# Editing a nanobody against a DinB family protein

An arginine on one of the target's helices is the landmark of this site, approached by two of the binder's loops at once. The target is a DinB family protein from a Saprospiraceae bacterium, and the binder is a 124-residue nanobody. All structures and binding outcomes here are computed, and none has been measured.

Target sequence: MHEKDQIIALLKNTVDGSPWYGKSISNTLRDVPIGKALLRLGGSYNIVELVHHMLAWRRYGIRILETGQHEEVPEHINFPTIEVMMMEEWDELILAFKETQEKLIETIEKNQRDLNASPDNKPYTYSQILRGVIHHDIYHTGQINLLTKFL

Starting nanobody: QVQLVESGGGLVQAGGSLRLSCAASRRIDSYLPAAWFRQAPGKEREFVAKIGVSGSSTTYGDSVKGRFTISRDKGKNTVYLQMDSLKPEDTAVYYCAASELVVGAENPEDYDYWGQGTQVTVSS

A model of the two together, with the target as the first chain:
Amino acid sequence: MHEKDQIIALLKNTVDGSPWYGKSISNTLRDVPIGKALLRLGGSYNIVELVHHMLAWRRYGIRILETGQHEEVPEHINFPTIEVMMMEEWDELILAFKETQEKLIETIEKNQRDLNASPDNKPYTYSQILRGVIHHDIYHTGQINLLTKFL
Amino acid sequence: QVQLVESGGGLVQAGGSLRLSCAASRRIDSYLPAAWFRQAPGKEREFVAKIGVSGSSTTYGDSVKGRFTISRDKGKNTVYLQMDSLKPEDTAVYYCAASELVVGAENPEDYDYWGQGTQVTVSS
Repeated sequence: MHEKDQIIALLKNTVDGSPWYGKSISNTLRDVPIGKALLRLGGSYNIVELVHHMLAWRRYGIRILETGQHEEVPEHINFPTIEVMMMEEWDELILAFKETQEKLIETIEKNQRDLNASPDNKPYTYSQILRGVIHHDIYHTGQINLLTKFL
Repeated sequence: QVQLVESGGGLVQAGGSLRLSCAASRRIDSYLPAAWFRQAPGKEREFVAKIGVSGSSTTYGDSVKGRFTISRDKGKNTVYLQMDSLKPEDTAVYYCAASELVVGAENPEDYDYWGQGTQVTVSS
């Protein structure tokens, strides 16, 4: 199995599958209404902000794989502060996340770059970035699952 | 980086129609929330319309509601503004904008990326 096929399988399982370590992102978000998604546990990020954060880094993966160049993720995109959101916008955010996931998978499938190469003379490889997206998804899904239990 | 290019502006008589197009240079940017703004000489940029990622969530400024229609075609990386029943007061430079954040915003500062604008002139 090619490395990119392994990465794609892990991305799919983490987002929409049945991961052995807990709920997928889709299952975690399925029944979270916007009112709950905007709540905070103490000074935490809310679920809306965490989904935006995961979306931003998914777009980073797409962009760097397509261009070979690092594009900064500005702070207001990386960690937005969102206190108000309508239900329609919450539904649009979830759709944006899922469509961007499909685009990331397509980008990896069509990729002609050596995954063991590094973009933009950075000290990390494309493989490390893409596996980093998987690790990042798991990390924040854990935070979201915890928030849903206490809120 | 995200680059937006408007087209379809021009001169039209009052009561006429125009269709503006906004294209993202990179297909990976076709899924951003988008909006149209306009700026008449000596005035602030005015919100015209916004559209969500799916194309089904739309909002219009009061001055254009019922006359303008925003739409998008993800297959062509393009957002459209169909402008019908045009009036001289619609004369402005029209700007396409996009945001990384999915938020309901009608203010220019809520948008991360902007096109260079296209002139629309409506003669009386």

Numbering runs sequentially along each chain and follows no antibody scheme. The arginine is target R59. Binder CDR1 lies against it and the nearby R63, CDR2 faces target E89 and E92, and CDR3 reaches from R59 to target H52 and the loop carrying P80. Each candidate is made from the parent, the best design so far, and compared with it.

## G52D

Binder G52, in CDR2, only grazes target E92. With aspartate there, predicted binding deteriorates sharply.

D52 presses against E92, setting one carboxylate beside another. Binder V53 loses its backbone hydrogen bond to E92, and the salt bridges from binder D29 to target R63 and binder E100 to target R59 also go. Charge repulsion and crowding probably both unsettle the fit.

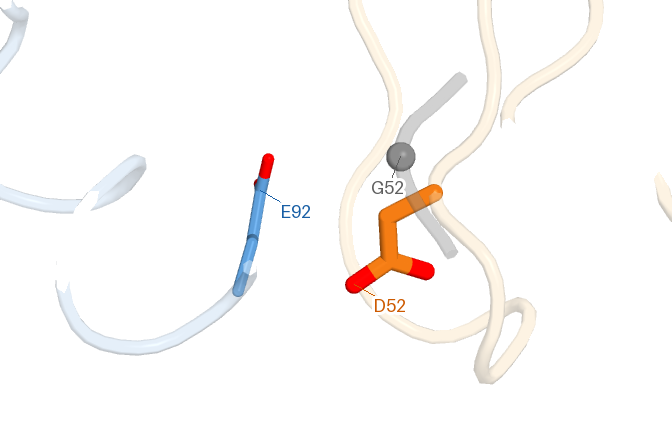
G52D beside target E92, with the old side chain gray, the new one orange and target residues blue. Throughout, dashed lines are the polar contacts of just the one model drawn; the text follows the consensus of the predictions, so the two can differ.

## E100F, V103Y, G104K and Y113W

All these edits fall in CDR3. E100 forms salt bridges with target R59 and R63, V103 rests on target I82 and M85, G104 hydrogen-bonds through its backbone to target E89, and Y113 brushes target I77. Given these edits, the target is expected to find the nanobody a much looser partner.

F100 and K104 preserve the backbone bonds, but phenylalanine cannot pair with the arginines. Y103 leaves I82 and M85, and W113 finds no lasting contact. The missing salt bridges are a plausible cause, though not an isolated one.

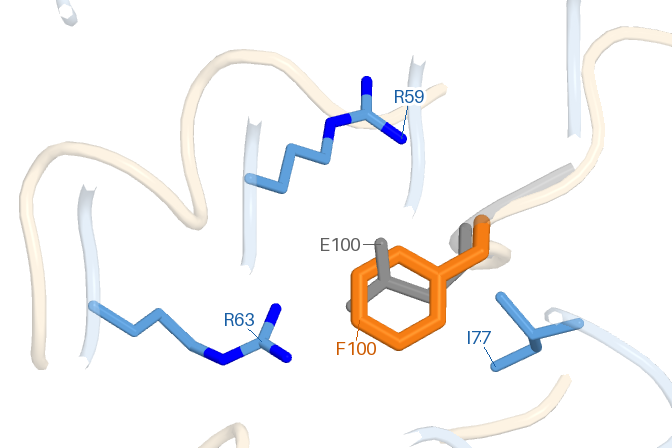
E100F with target R59, R63 and I77.

## D29S, Y31F, V102I and G104P

In CDR1, D29 pairs with target R63 and Y31 skims target R59 and E99. In CDR3, V102 lies against target E92 and L93, and G104 bonds to E89. The predicted outcome is essentially no change in affinity, so the parent stays.

The pose shifts. I102 keeps a backbone bond to target H52 and extends its packing to H52, L55 and A96, while S29, F31 and P104 hold nothing steadily. Gains and losses may cancel.

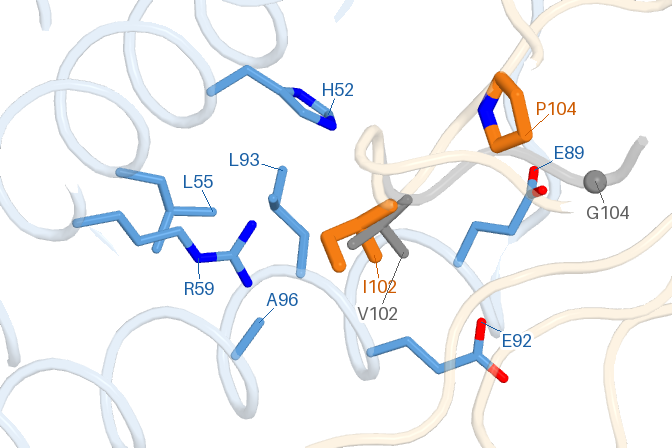
V102I and G104P with target H52, L55, E89, E92, L93 and A96.

## L32M, S54T, V102T and G104L

Binder L32 leans on target R59, S54 hydrogen-bonds to target E92, V102 touches E92 and L93, and G104 bonds to E89. These edits badly undermine the modelled interaction.

M32 lets go of R59, and binder E100 loses its salt bridge to that arginine. T54 trades the E92 bond for contact with target L95, while L104 keeps the backbone bond. T102 hydrogen-bonds to target H52, but its hydroxyl may suit neighbouring L93 poorly. No single edit can be blamed.

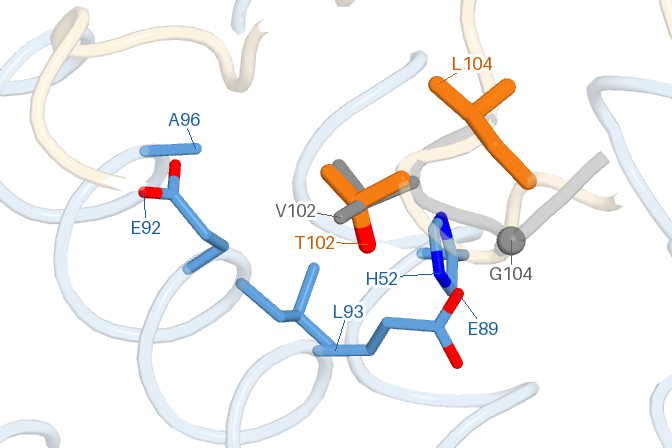
V102T and G104L with target H52, E89, E92, L93 and A96.

## S57L and G104R

Binder S57, in CDR2, touches target E92, and G104 makes its backbone bond to target E89. Relative to the parent, predicted binding improves, and this candidate becomes the new parent.

L57 spreads across target E88, E89 and E92, probably covering the nonpolar stems of these glutamates. R104 only brushes E89, although it brings positive charge to an acidic patch. Either edit could be responsible.

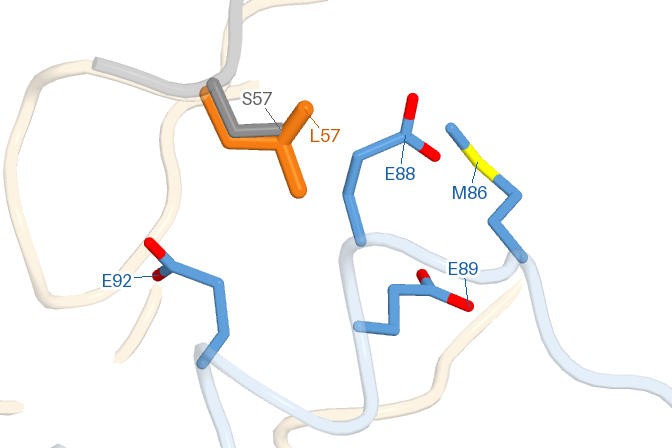
S57L with target M86, E88, E89 and E92.

## I28H and L57K

Binder I28, in CDR1, nestles among target I62, R63 and K103, while L57 covers the glutamates. With histidine and lysine engineered in, the nanobody is predicted to be a far looser partner.

H28 keeps R63 and hydrogen-bonds to target E66, but leaves I62 and K103, and binder D29 loses its salt bridge. K57 lies along target E88 and E92 without forming one. The new polar groups apparently fail to repay the lost packing.

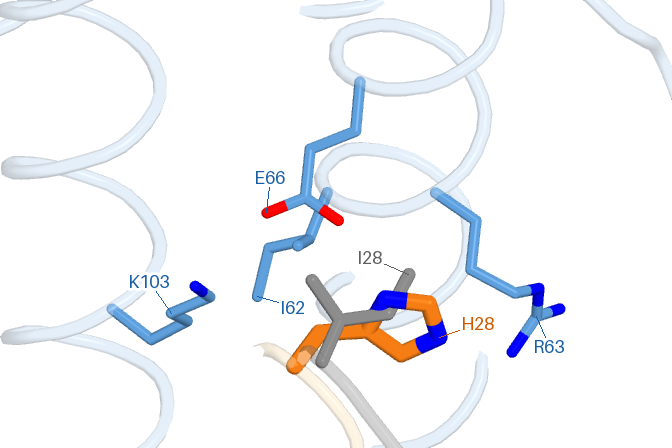
I28H with target I62, R63, E66 and K103.

## R26K, I28L, L57A and E100D

Binder R26 pairs with target E71, I28 sits against target I62, R63 and K103, L57 covers the glutamates, and E100 bridges to target R59 and R63. The prediction is a large loss of affinity.

K26 and L28 all but disengage, and A57 still touches target E88 and E92. D100 retains its backbone bond to R59 but neither salt bridge. Aspartate may simply be a methylene too short, though the other edits cloud its share of the loss.

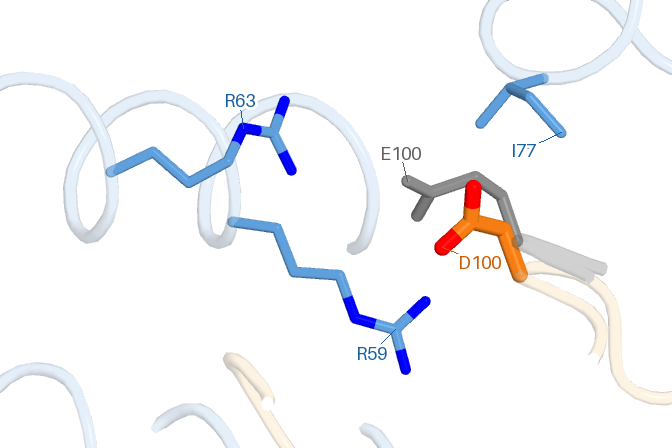
E100D with target R59, R63 and I77.

## S30T, Y31P, V102I and V103R

Binder S30 has no regular partner, and Y31 rests on target E99. V102 touches target E92 and L93, and V103 contacts target H52, I82, M85 and E89. Together the edits reinforce the computed interaction, and all are carried forward.

T30 now meets target E99, T100 and K103, while P31 stays on E99 and may stiffen CDR1. I102 adds E89, whereas R103 keeps only I82. Binder K76, in the framework, gains a salt bridge to E99, and binder I28 slips off target I62 and K103. A better-seated CDR1 is one plausible reading, but the credit belongs to the group.

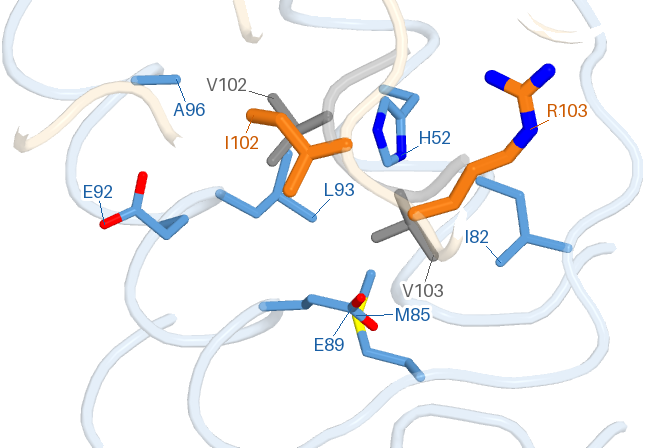
V102I and V103R with target H52, I82, M85, E89, E92, L93 and A96.

## D29Y and G52D

In the new parent, binder D29 sits near the like charge of target E66, and G52 still grazes target E92. Predicted binding deteriorates severely.

The nanobody can no longer be placed reliably, so there are no new contacts to read. G52D was damaging alone and is the likely cause, leaving tyrosine's effect unknown.

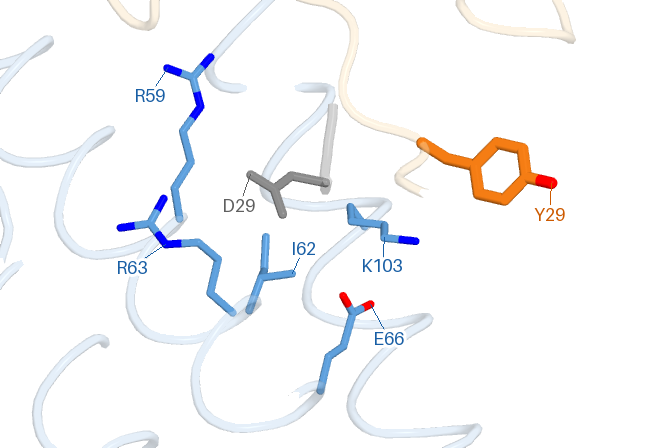
D29Y laid onto the parent's pose, with target R59, I62, R63, E66 and K103.

## R27K, K50H, G52E and L57F

Binder R27 lightly touches target E66 and K103, K50 skims target E89, G52 skims E92, and L57 lies on E88 and E92. The target is expected to hold this candidate far more loosely.

No dependable pose emerges. Another acid beside E92 is the natural suspect, although the accompanying edits could contribute.

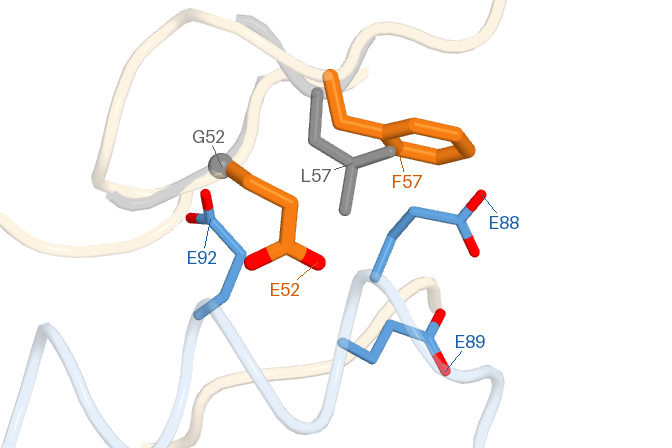
L57F and G52E laid onto the parent's pose, with target E88, E89 and E92.

## V53I, S54G, L101F and D112N

Binder V53 and S54 both hydrogen-bond to target E92. In CDR3, L101 fits against target H52 and P80, and D112 hydrogen-bonds to target H76. The predicted outcome is a steep drop in affinity.

I53 and F101 actually touch more, adding target A96 and target H76 and I77 respectively. But G54 keeps only its backbone bond, N112 loses the bond to H76, and binder E100 parts from target R63. Extra bulk seems a poor exchange for these polar links.

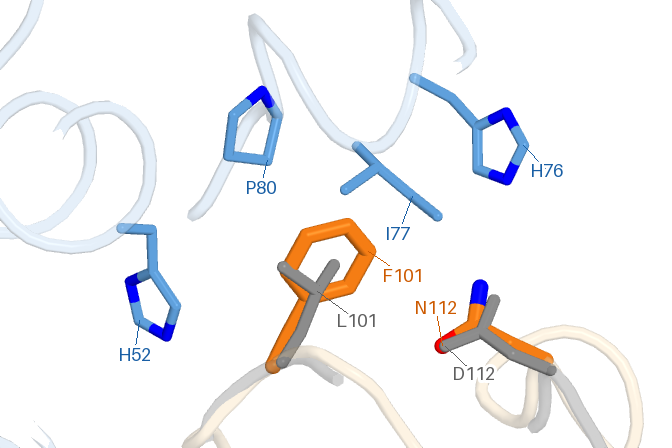
L101F and D112N with target H52, H76, I77 and P80.

## L57F

Binder L57 lies on target E88 and E92. Phenylalanine leaves the modelled interaction practically undisturbed, and leucine is retained.

The ring also reaches target M86 and E89, to no evident benefit. The position seems roomy, which suggests L57F was not what sank the earlier candidate containing G52E.

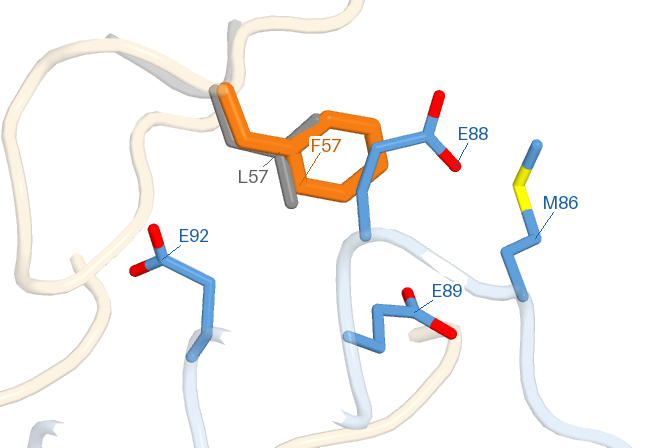
L57F with target M86, E88, E89 and E92.

## I102F

Binder I102 bonds through its backbone to target H52 and contacts target E89, E92 and L93. Predicted binding persists about unchanged, and the parent stands.

F102 keeps the bond and reaches target L55 and A96. Meanwhile binder E100 loses its backbone bond to target R59 and its salt bridge to R63, and binder P31 gains a backbone bond to R59. The ring appears to fit at the price of some rearrangement.

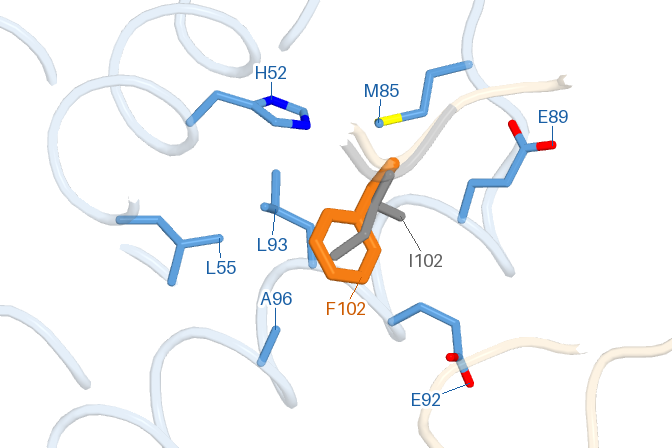
I102F with target H52, L55, E89, E92, L93 and A96.

## R26Y and L101G

Binder R26 has no steady partner by now, while L101 rests on target H52 and P80. These edits are predicted to make the nanobody a much looser partner.

The complex has no trustworthy pose. Since R26 was idle, the likelier cause is glycine, which removes the leucine's packing and makes CDR3 more flexible.

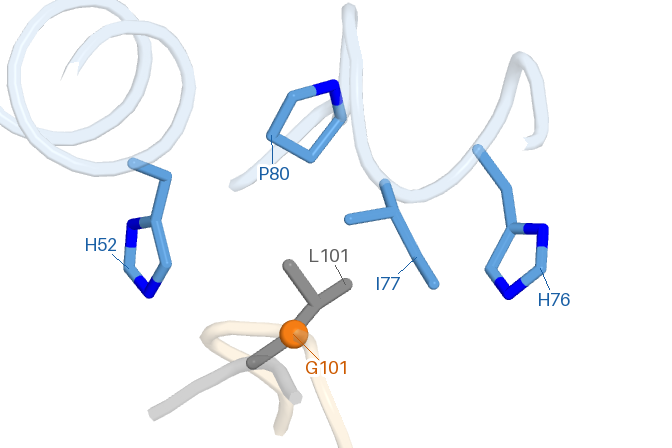
L101G laid onto the parent's pose, with target H52, H76, I77 and P80.

## D29V

Binder D29 remains close to target E66, without its original salt bridge. The predicted outcome is a gain of affinity, and V29 enters the parent.

Valine settles against target R59, I62 and R63, and binder R27 gains contact with target E71. This single edit probably both relieves repulsion and covers a nonpolar patch formed by I62 and the arginine stems.

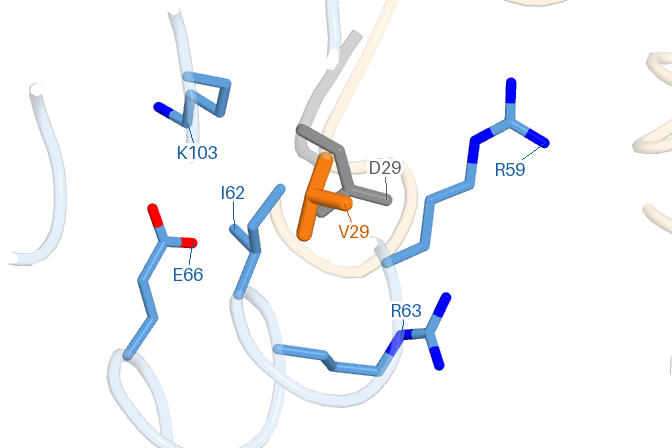
D29V with target R59, I62, R63, E66 and K103.

## L101Y

Binder L101 still sits against target H52 and P80. Tyrosine alone severely undermines the computed interaction.

No convincing pose remains. Its bulk or hydroxyl may be hard to accommodate. Given the glycine and phenylalanine candidates, this spot seems to favor leucine's size and shape.

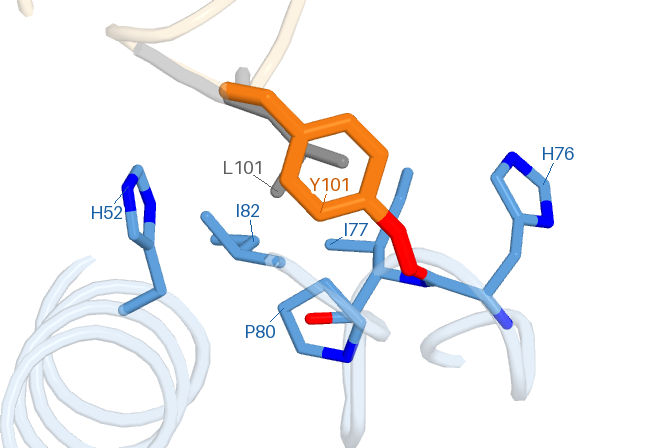
L101Y with target H52, H76, I77, P80 and I82.

## V29E, G52N, L101N and I102W

Binder V29 contacts target R59, I62 and R63, G52 grazes target E92, L101 lies on target H52 and P80, and I102 on target E89, E92 and L93. Relative to the parent, predicted binding deteriorates greatly.

Again the pose is uncertain. The edits restore an acid near target E66, add a side chain beside E92, make position 101 polar and enlarge 102. Any of these could matter.

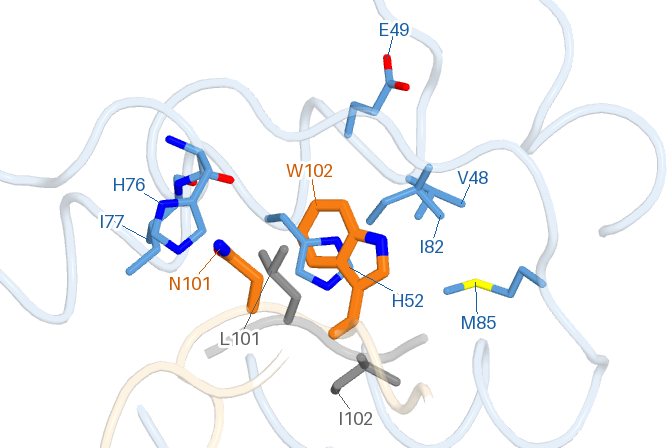
I102W and L101N laid onto the parent's pose, with target residues including H52, H76, I77, I82 and M85.

## The design with D29V, S30T, Y31P, S57L, V102I, V103R and G104R

The best design overall is the D29V candidate. It is predicted to bind far better than the starting nanobody, with a confidently modelled interface.

Final sequence: QVQLVESGGGLVQAGGSLRLSCAASRRIVTPLPAAWFRQAPGKEREFVAKIGVSGSLTTYGDSVKGRFTISRDKGKNTVYLQMDSLKPEDTAVYYCAASELIRRAENPEDYDYWGQGTQVTVSS

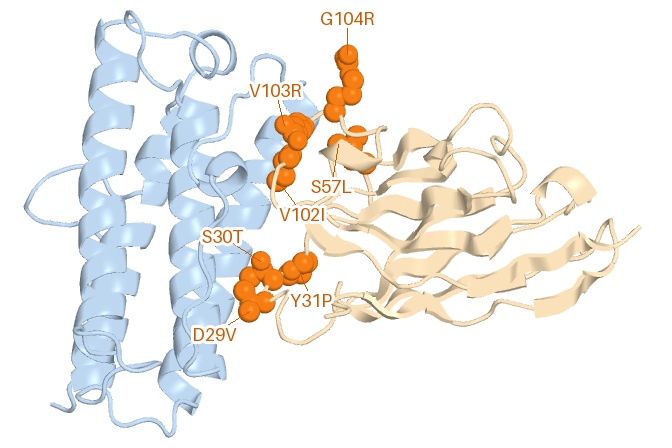
The final complex, with the target pale blue, the binder pale orange and side chains that differ from the start as orange spheres.

## What this target wants

The predictions favor a binder whose CDR3 carries glutamate at 100 to pair with target R59, leucine at 101 against target H52 and P80, and a hydrophobic residue at 102 beside target L93, where isoleucine and phenylalanine do about equally well. Binder D112 supplies a hydrogen bond to target H76.

In CDR1 they favor valine at 29 against target R59, I62 and R63, the only gain traced to a single edit. Binder T30 bonds to R59 and touches target T100 and K103, and binder R27 pairs with target E71. In CDR2 they favor keeping the hydrogen bonds from V53 and S54 to target E92, with leucine or phenylalanine at 57 across the glutamates.

They argue against replacing binder G52, especially with an acid, against replacing L101, and against giving up the salt bridge to R59. Larger side chains often touch more of this target without improving predicted affinity.